The target is a DUF1893 domain-containing protein from Bacillota, possibly a single domain of it.

Target sequence: MDRKYKLLQDEKLSCIIYKKEQVYTAKTSGIKPIMEFLEEGILENAFVVDKVIGKAAAMLMVYGQVKEIYTPLISTPALSLLQQNNIPVTYEKEVPYIINRKKDGMCIMEKAVLNCNNVKEAYHILKEKLEHLS

Starting minibinder sequence: NRKVLSEEKQDKVYEELEEEAKEELSEEERERALGIILGAILLGPEDEEKALRIGKKIIERIKSQ

Predicted complex (target, then binder):
Amino acid sequence: MDRKYKLLQDEKLSCIIYKKEQVYTAKTSGIKPIMEFLEEGILENAFVVDKVIGKAAAMLMVYGQVKEIYTPLISTPALSLLQQNNIPVTYEKEVPYIINRKKDGMCIMEKAVLNCNNVKEAYHILKEKLEHLS
Amino acid sequence: NRKVLSEEKQDKVYEELEEEAKEELSEEERERALGIILGAILLGPEDEEKALRIGKKIIERIKSQ
């Protein structure tokens, strides 16, 4: 196995992005790393592996024009959105919503886009929310 | 805080899927498949059989593209 694989095994990652020959990673949960990848242009035509995908993350991935997704856990609204936008997704478990009682921020972001149906608007809503958390 | 396979089991699963990808896919398809498979193994399945099934689904999807 090459050196790139060995480095990934030593990390507790939440997200891995493959774009051509480049690999990008994040250890933090939630949509913040996804927003950062989006604004850096990293998501476009990328293959994304993410630990948990709710509607907020899915809207950023659609807006960023992600090519393909794998996730062990996805919410029904996220899956529907990705399918509607013809983004192939492989998943293990589908749940009605991503709800977190430990206040890691994912619950807040899901609420913020609960009734949002436009990915450009979702980007602005989520960016404003992230700025107020920092 | 998700349960993940040990590094030894991850390596075993990856090597098996790498051999299958070599048999089923072109070199270009294999590069794409193995990148996604590696990520899936690292972040996804809780046991070896599930990891293999997911990897085979990824190979199958890419082959049919």
């Amino acid at each position: 196995m090459d050196r790139k694989y060995k480095l990934l095994q030593d990390e507790k990652l939440s997200c891995i992005i493959y774009k051509k020959e480049q690999v990008y990673t994040a250890k933090t949960s939630g949509i913040k790393p996804i927003m950062e990848f989006l604004e850096e242009g990293i998501l476009e035509n990328a293959f994304v592996v993410d630990k948990v995908i709710g509607k907020a993350a899915a809207m950023l991935m659609v807006y960023g024009q992600v090519k393909e997704i794998y996730t062990p856990l996805i919410s029904t609204p996220a899956l529907s959105l990705l399918q509607q936008n013809n983004i192939p997704v492989t998943y293990e478990k589908e749940v009605p919503y991503i709800i977190n009682r430990k206040k890691d921020g994912m619950c807040i972001m899901e609420k913020a886009v609960l009734n949002c149906n436009n990915v450009k608007e979702a980007y602005h809503i989520l960016k404003e929310k992230l700025e107020h958390l920092s | 805080n998700r349960k993940v396979l040990s590094e030894e089991k991850q390596d075993k699963v990856y090597e098996e899927l790498e051999e299958e990808a070599k048999e089923e896919l072109s070199e270009e398809e294999r590069e794409r498949a193995l990148g996604i498979i590696l990520g899936a193994i690292l972040l996804g399945p809780e046991d070896e059989e599930k990891a293999l099934r997911i990897g085979k689904k990824i190979i199958e999807r890419i082959k049919s593209q």

All structures and binding outcomes here are computed predictions, with no measurements behind them.

## Step 1: Leu38 and Leu43

Editing binder Leu38 to Ile and Leu43 to Ser gives a predicted loss. Originally, Leu38 rests against target Tyr5 and Leu8, and Leu43 against target Leu13, Ile16, Val49 and Asp50. The variant cannot be placed reliably, but a small, polar serine probably covers that largely hydrophobic patch poorly. The starting sequence remains the working design.

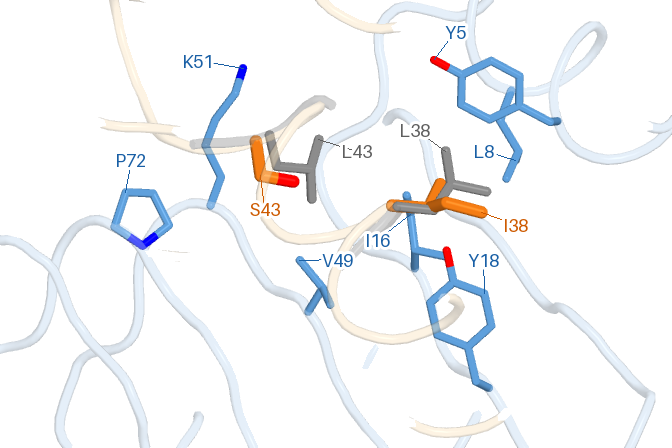
Leu43 to Ser and Leu38 to Ile, overlaid on the earlier pose near target Tyr5, Ile16 and Val49, with old side chains gray, new ones orange and target residues blue. Throughout, dashed lines are the polar contacts of just the one model drawn; the description keeps to bonds found in a majority of the models.

## Step 2: Leu38, Leu42, Leu43 and Pro45

With Leu38 to Glu, Leu42 to Phe, Leu43 to Phe and Pro45 to Ile, the binder underperforms in silico. All three leucines face the target from helix 2, with Leu42 meeting target Leu8, Gln9 and Ile16. The new pose is uncertain; a charge and bulkier rings may fit this surface badly.

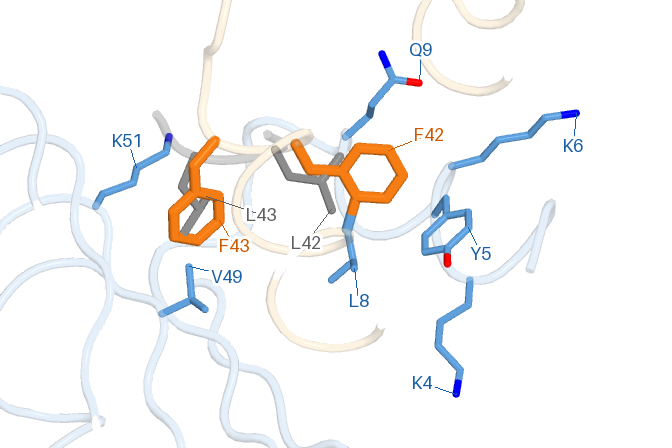
Leu42 to Phe and Leu43 to Phe near target Leu8, Gln9 and Val49.

## Step 3: Arg32 and Gln65

Arg32 to Phe with Gln65 to Arg comes out ahead in the prediction. Position 32 keeps its contact with target Phe47, which Arg65 now also reaches, despite the like charge of target Lys67 nearby. Elsewhere some contacts lapse, while binder Arg53 gains a salt bridge to target Glu92. Neither edit can be credited alone, and both enter the working design.

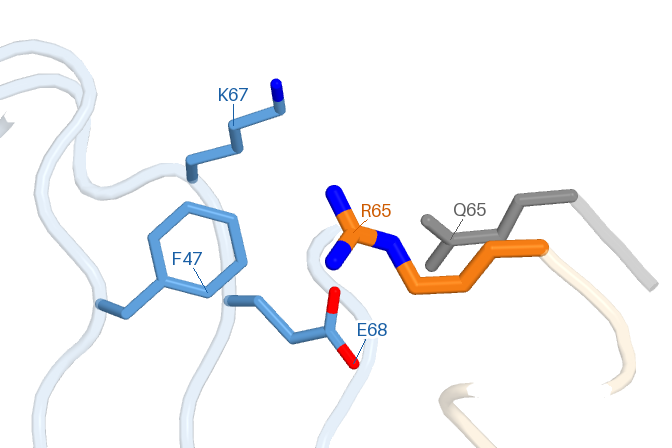
Gln65 to Arg beside target Phe47, Lys67 and Glu68.

## Step 4: Leu38, Gly39, Lys50 and Arg53

Leu38 to Met, Gly39 to Asn, Lys50 to Ile and Arg53 to Asn bring a large predicted loss, with no dependable pose. Gly39 skims target Ile16, Tyr18 and Val49, so there may be little room for a side chain. Replacing Arg53 also removes the charge paired with target Glu92.

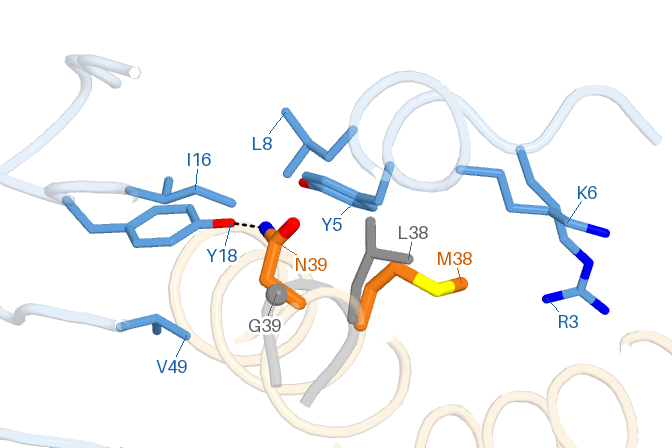
Gly39 to Asn and Leu38 to Met near target Tyr5, Ile16 and Tyr18.

## Step 5: Asp11, Gly39, Ile41 and Lys57

After Asp11 to His, Gly39 to Ala, Ile41 to Val and Lys57 to Val, predicted binding is sharply reduced. In the working design, Asp11 hydrogen-bonds to target Gln9, and Lys57 to the backbone of target Tyr91. Losing these bonds or crowding position 39 could be responsible, though the variant's placement is unresolved.

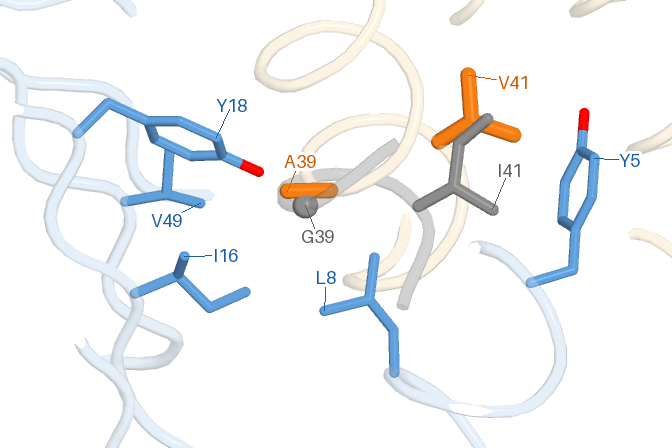
Gly39 to Ala and Ile41 to Val near target Ile16, Tyr18 and Val49.

## Step 6: Asp11 and Arg61

Asp11 to Ile with Arg61 to Ile is expected to hurt greatly. Isoleucine can reproduce neither Asp11's hydrogen bond to target Gln9 nor Arg61's salt bridge to target Glu68. That is a plausible cause, although no trustworthy pose emerges.

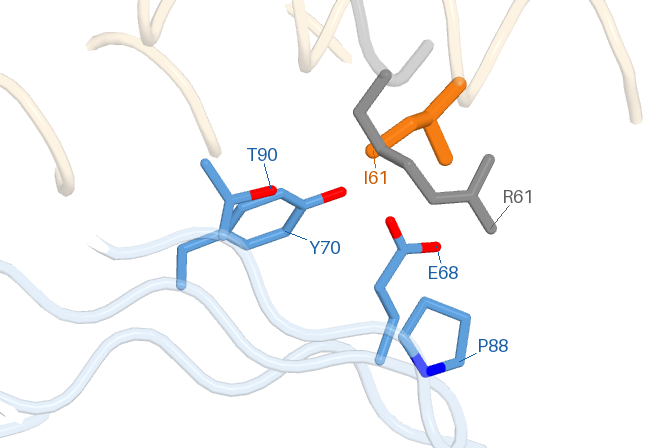
Arg61 to Ile near target Glu68, Pro88 and Thr90.

## Step 7: Asp11

Asp11 to Glu, on its own, comes out far behind in the prediction. Glutamate keeps the charge and adds just one methylene group, yet the binder no longer docks convincingly. This suggests that the interaction around target Gln9 depends on aspartate's reach and geometry.

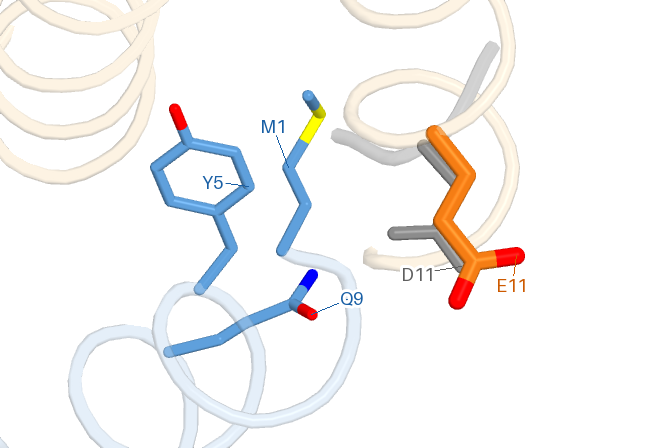
Asp11 to Glu beside target Met1, Tyr5 and Gln9.

## Step 8: Arg2, Phe32, Ile36 and Leu38

Arg2 to Pro, Phe32 back to Arg, Ile36 to Leu and Leu38 to Met yield a large predicted gain. The binder shifts, and position 36 trades target Tyr18, Val49 and Tyr70 for Phe47 and Glu68. The long, flexible Met38 keeps target Tyr5 and adds Met1 and Val23. Arg32 still meets target Phe47, while position 2 makes no lasting contact. Helix 2 may simply sit better, but no edit is isolated. All four are carried forward.

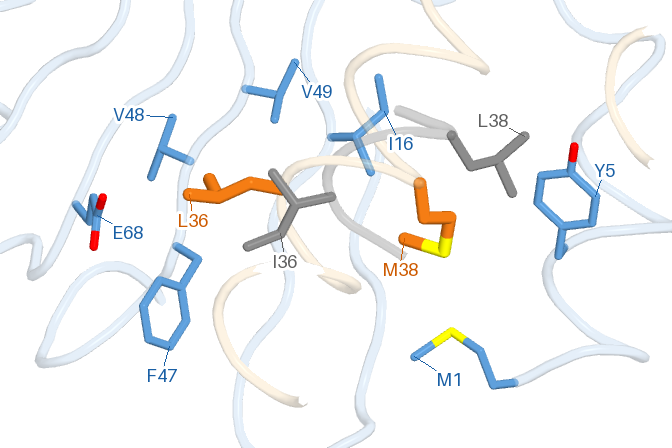
Ile36 to Leu and Leu38 to Met near target Met1, Tyr5, Phe47 and Glu68.

## Step 9: Asp11 and Glu31

Asp11 to Leu and Glu31 to Leu greatly reduce predicted binding. By now Asp11 pairs with target Lys6 as well as Gln9, and Glu31 hydrogen-bonds to target Tyr18. Neither leucine holds a stable contact, so polar interactions seem to be surrendered with little in return.

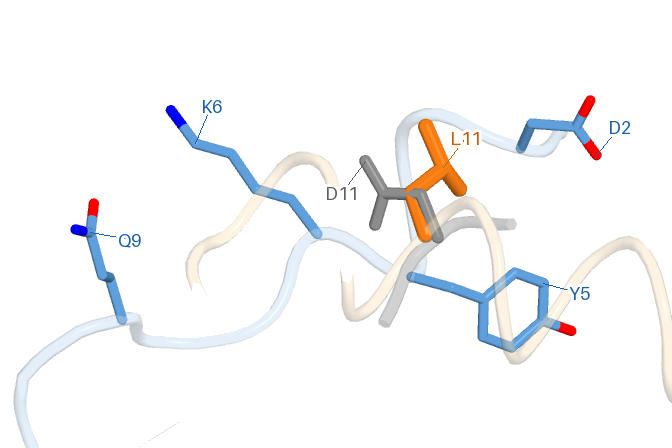
Asp11 to Leu near target Tyr5, Lys6 and Gln9.

## Step 10: Glu15, Gly35 and Arg61

The variant with Glu15 to Asp, Gly35 to Ile and Arg61 to Thr outperforms the working design in silico. Where glycine only grazes target Tyr18, Ile35 lies against both Tyr18 and Phe47. Covering these rings is the likeliest benefit, since Asp15 has no steady partner and Thr61 gives up a hydrogen bond to the backbone of target Val89. The edits are tested only together, and all are kept.

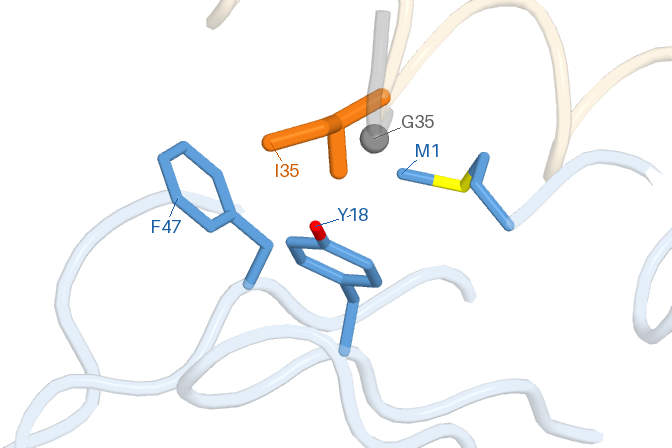
Gly35 to Ile beside target Tyr18 and Phe47.

## Step 11: Asp11, Ala40 and Leu42

Asp11 to Val, Ala40 to His and Leu42 to Ser produce a large predicted loss. Val11 touches target Tyr5 but forfeits the bonds to Lys6 and Gln9. Ser42 exchanges packing against target Tyr5, Leu8 and Gln9 for a hydrogen bond to the Leu7 backbone, probably a poor trade. Position 40 stays against target Tyr70.

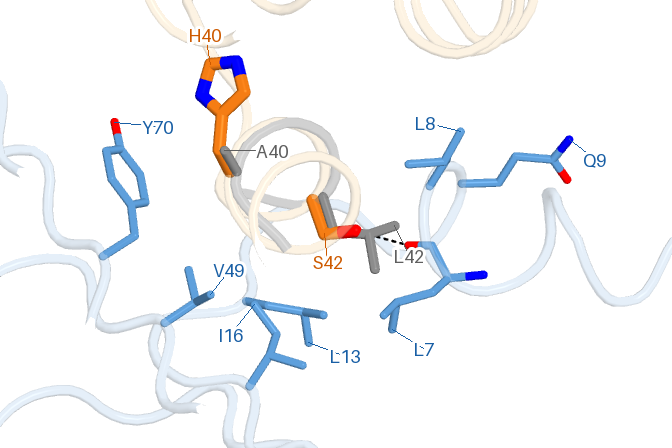
Leu42 to Ser and Ala40 to His near target Leu7, Leu8 and Tyr70.

## Step 12: Met38, Ala40 and Leu43

With Met38 to Gln, Ala40 to Ile and Leu43 to Ser, the binder falls far behind in the prediction and has no reliable placement. As in step 1, serine may leave target Ile16 and Val49 poorly covered. Added polarity beside target Tyr5, or bulk against Tyr70, could contribute.

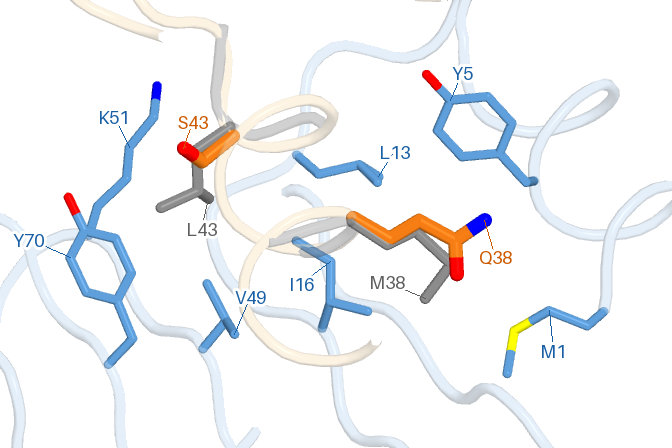
Leu43 to Ser and Met38 to Gln, overlaid on the earlier pose near target Tyr5, Ile16 and Val49.

## Step 13: Ile35

Ile35 to Pro improves predicted binding. Proline retains target Tyr18 and Phe47 and adds Tyr5, while contacts along binder helix 1 rearrange. Proline often disrupts helices because it lacks a backbone amide hydrogen, but here its compact ring appears to suit the aromatic cluster. It joins the working design.

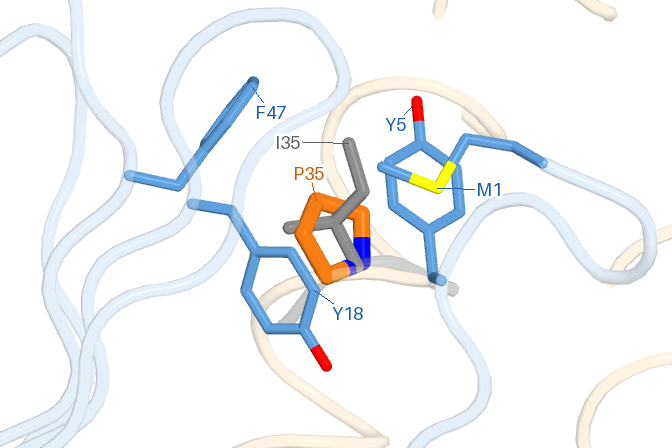
Ile35 to Pro among target Tyr5, Tyr18 and Phe47.

## Step 14: Arg32 and Ile54

Arg32 to Glu with Ile54 to Thr underperforms badly in silico. Arg32 lies against target Phe47 and forms a salt bridge with Glu68; glutamate keeps neither, perhaps through charge repulsion. The pose also moves, and position 54 leaves target Tyr70 for Glu21.

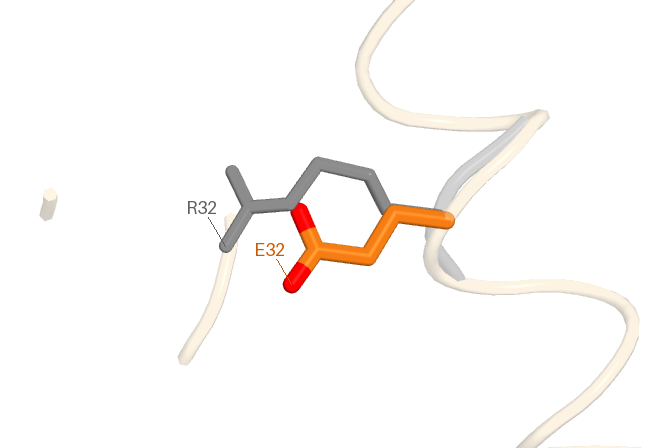
Arg32 to Glu, with the old binder overlaid on the new pose and no target residue near enough to draw.

## Step 15: Lys57

Lys57 to Arg leaves predicted binding essentially unchanged. Arginine preserves the salt bridge to target Glu92 but not the hydrogen bond to the Tyr91 backbone, suggesting that either positive side chain serves. The working design retains lysine.

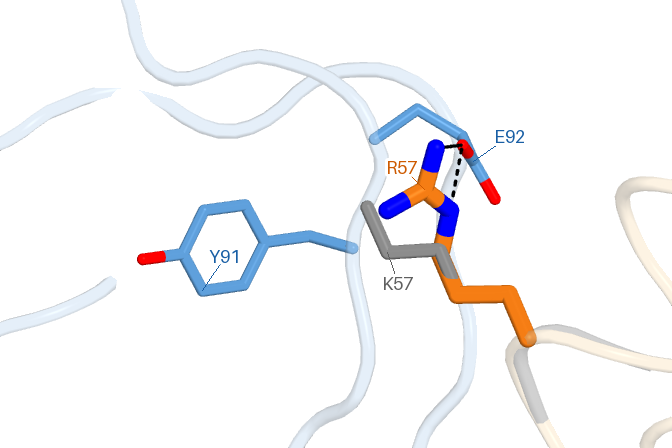
Lys57 to Arg beside target Tyr91 and Glu92.

## Step 16: Leu34 and Pro35

Leu34 to Phe and Pro35 to Gln are expected to hurt substantially. Both original residues touch target Tyr5, and the variant's pose is uncertain. Phenylalanine may crowd that ring, or polar glutamine may fit the aromatic cluster poorly.

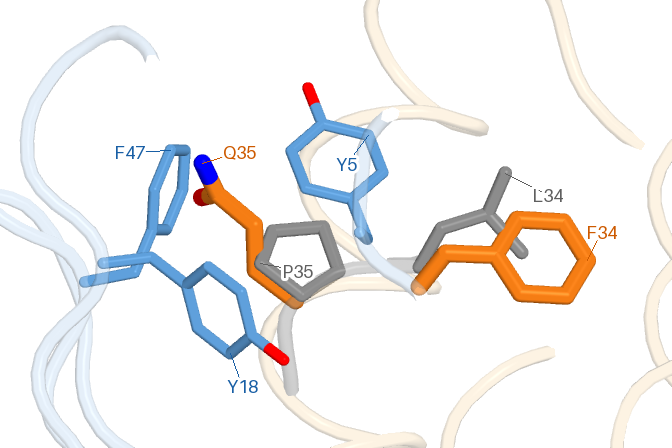
Pro35 to Gln and Leu34 to Phe, overlaid on the earlier pose near target Tyr5, Tyr18 and Phe47.

## Step 17: Glu31 and Met38

Glu31 to Ile with Met38 to Val gives a large predicted loss. Ile31 loses the salt bridge to target Lys4 and the hydrogen bond to Tyr5. The shorter Val38 keeps target Tyr5 and Tyr18 but no longer reaches Lys6 or Leu7. Either change could account for the result.

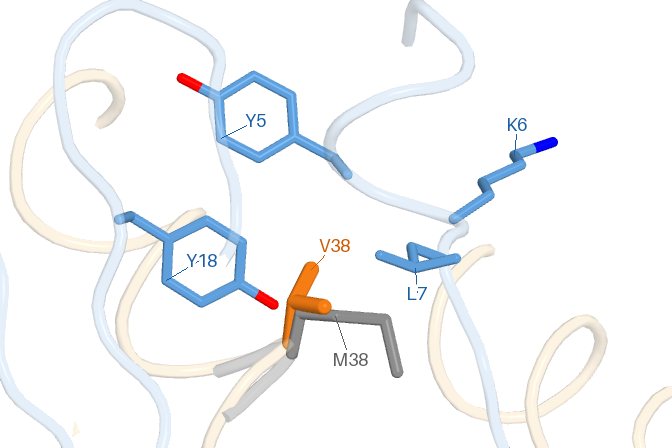
Met38 to Val near target Tyr5, Lys6, Leu7 and Tyr18.

## What the predictions favor

The working design from step 13 is the best overall, far ahead of the start in the prediction and with a confidently modelled interface. It carries Arg2 to Pro, Glu15 to Asp, Gly35 to Pro, Ile36 to Leu, Leu38 to Met, Arg61 to Thr and Gln65 to Arg.

Final sequence: NPKVLSEEKQDKVYDELEEEAKEELSEEERERALPLIMGAILLGPEDEEKALRIGKKIIETIKSR

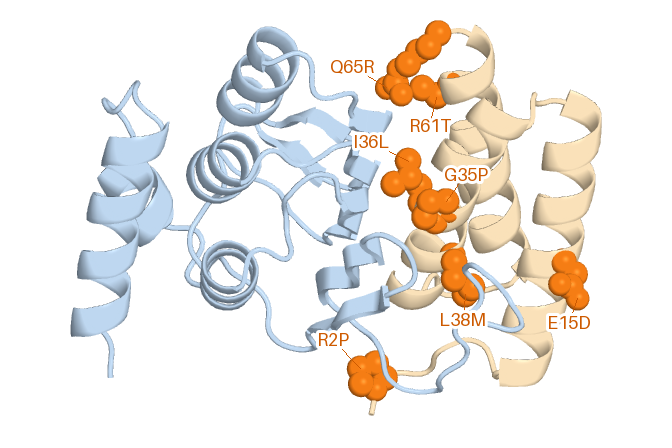
The final complex, with the target pale blue, the binder pale orange and side chains that differ from the start as orange spheres.

The predictions favor a nonpolar face on binder helix 2. Compact Pro35 sits among target Tyr5, Tyr18 and Phe47, Leu36 covers target Phe47 and Tyr70, and long Met38 reaches target Tyr5 through Leu7. Leu42 and Leu43 together cover the patch around target Leu13, Ile16 and Val49.

Around that face, they favor complementary charges: specifically aspartate at 11 for target Lys6, Glu31 for target Lys4, Arg32 and Arg65 for target Glu68, and lysine or arginine at 57 for target Glu92.

They argue most directly against lengthening Asp11. On the less certain evidence of combined edits, they also disfavor nonpolar residues at 11 or 31, a negative charge at 32, polar or beta-branched residues at 38, enlarging Gly39, and serine in place of Leu42 or Leu43.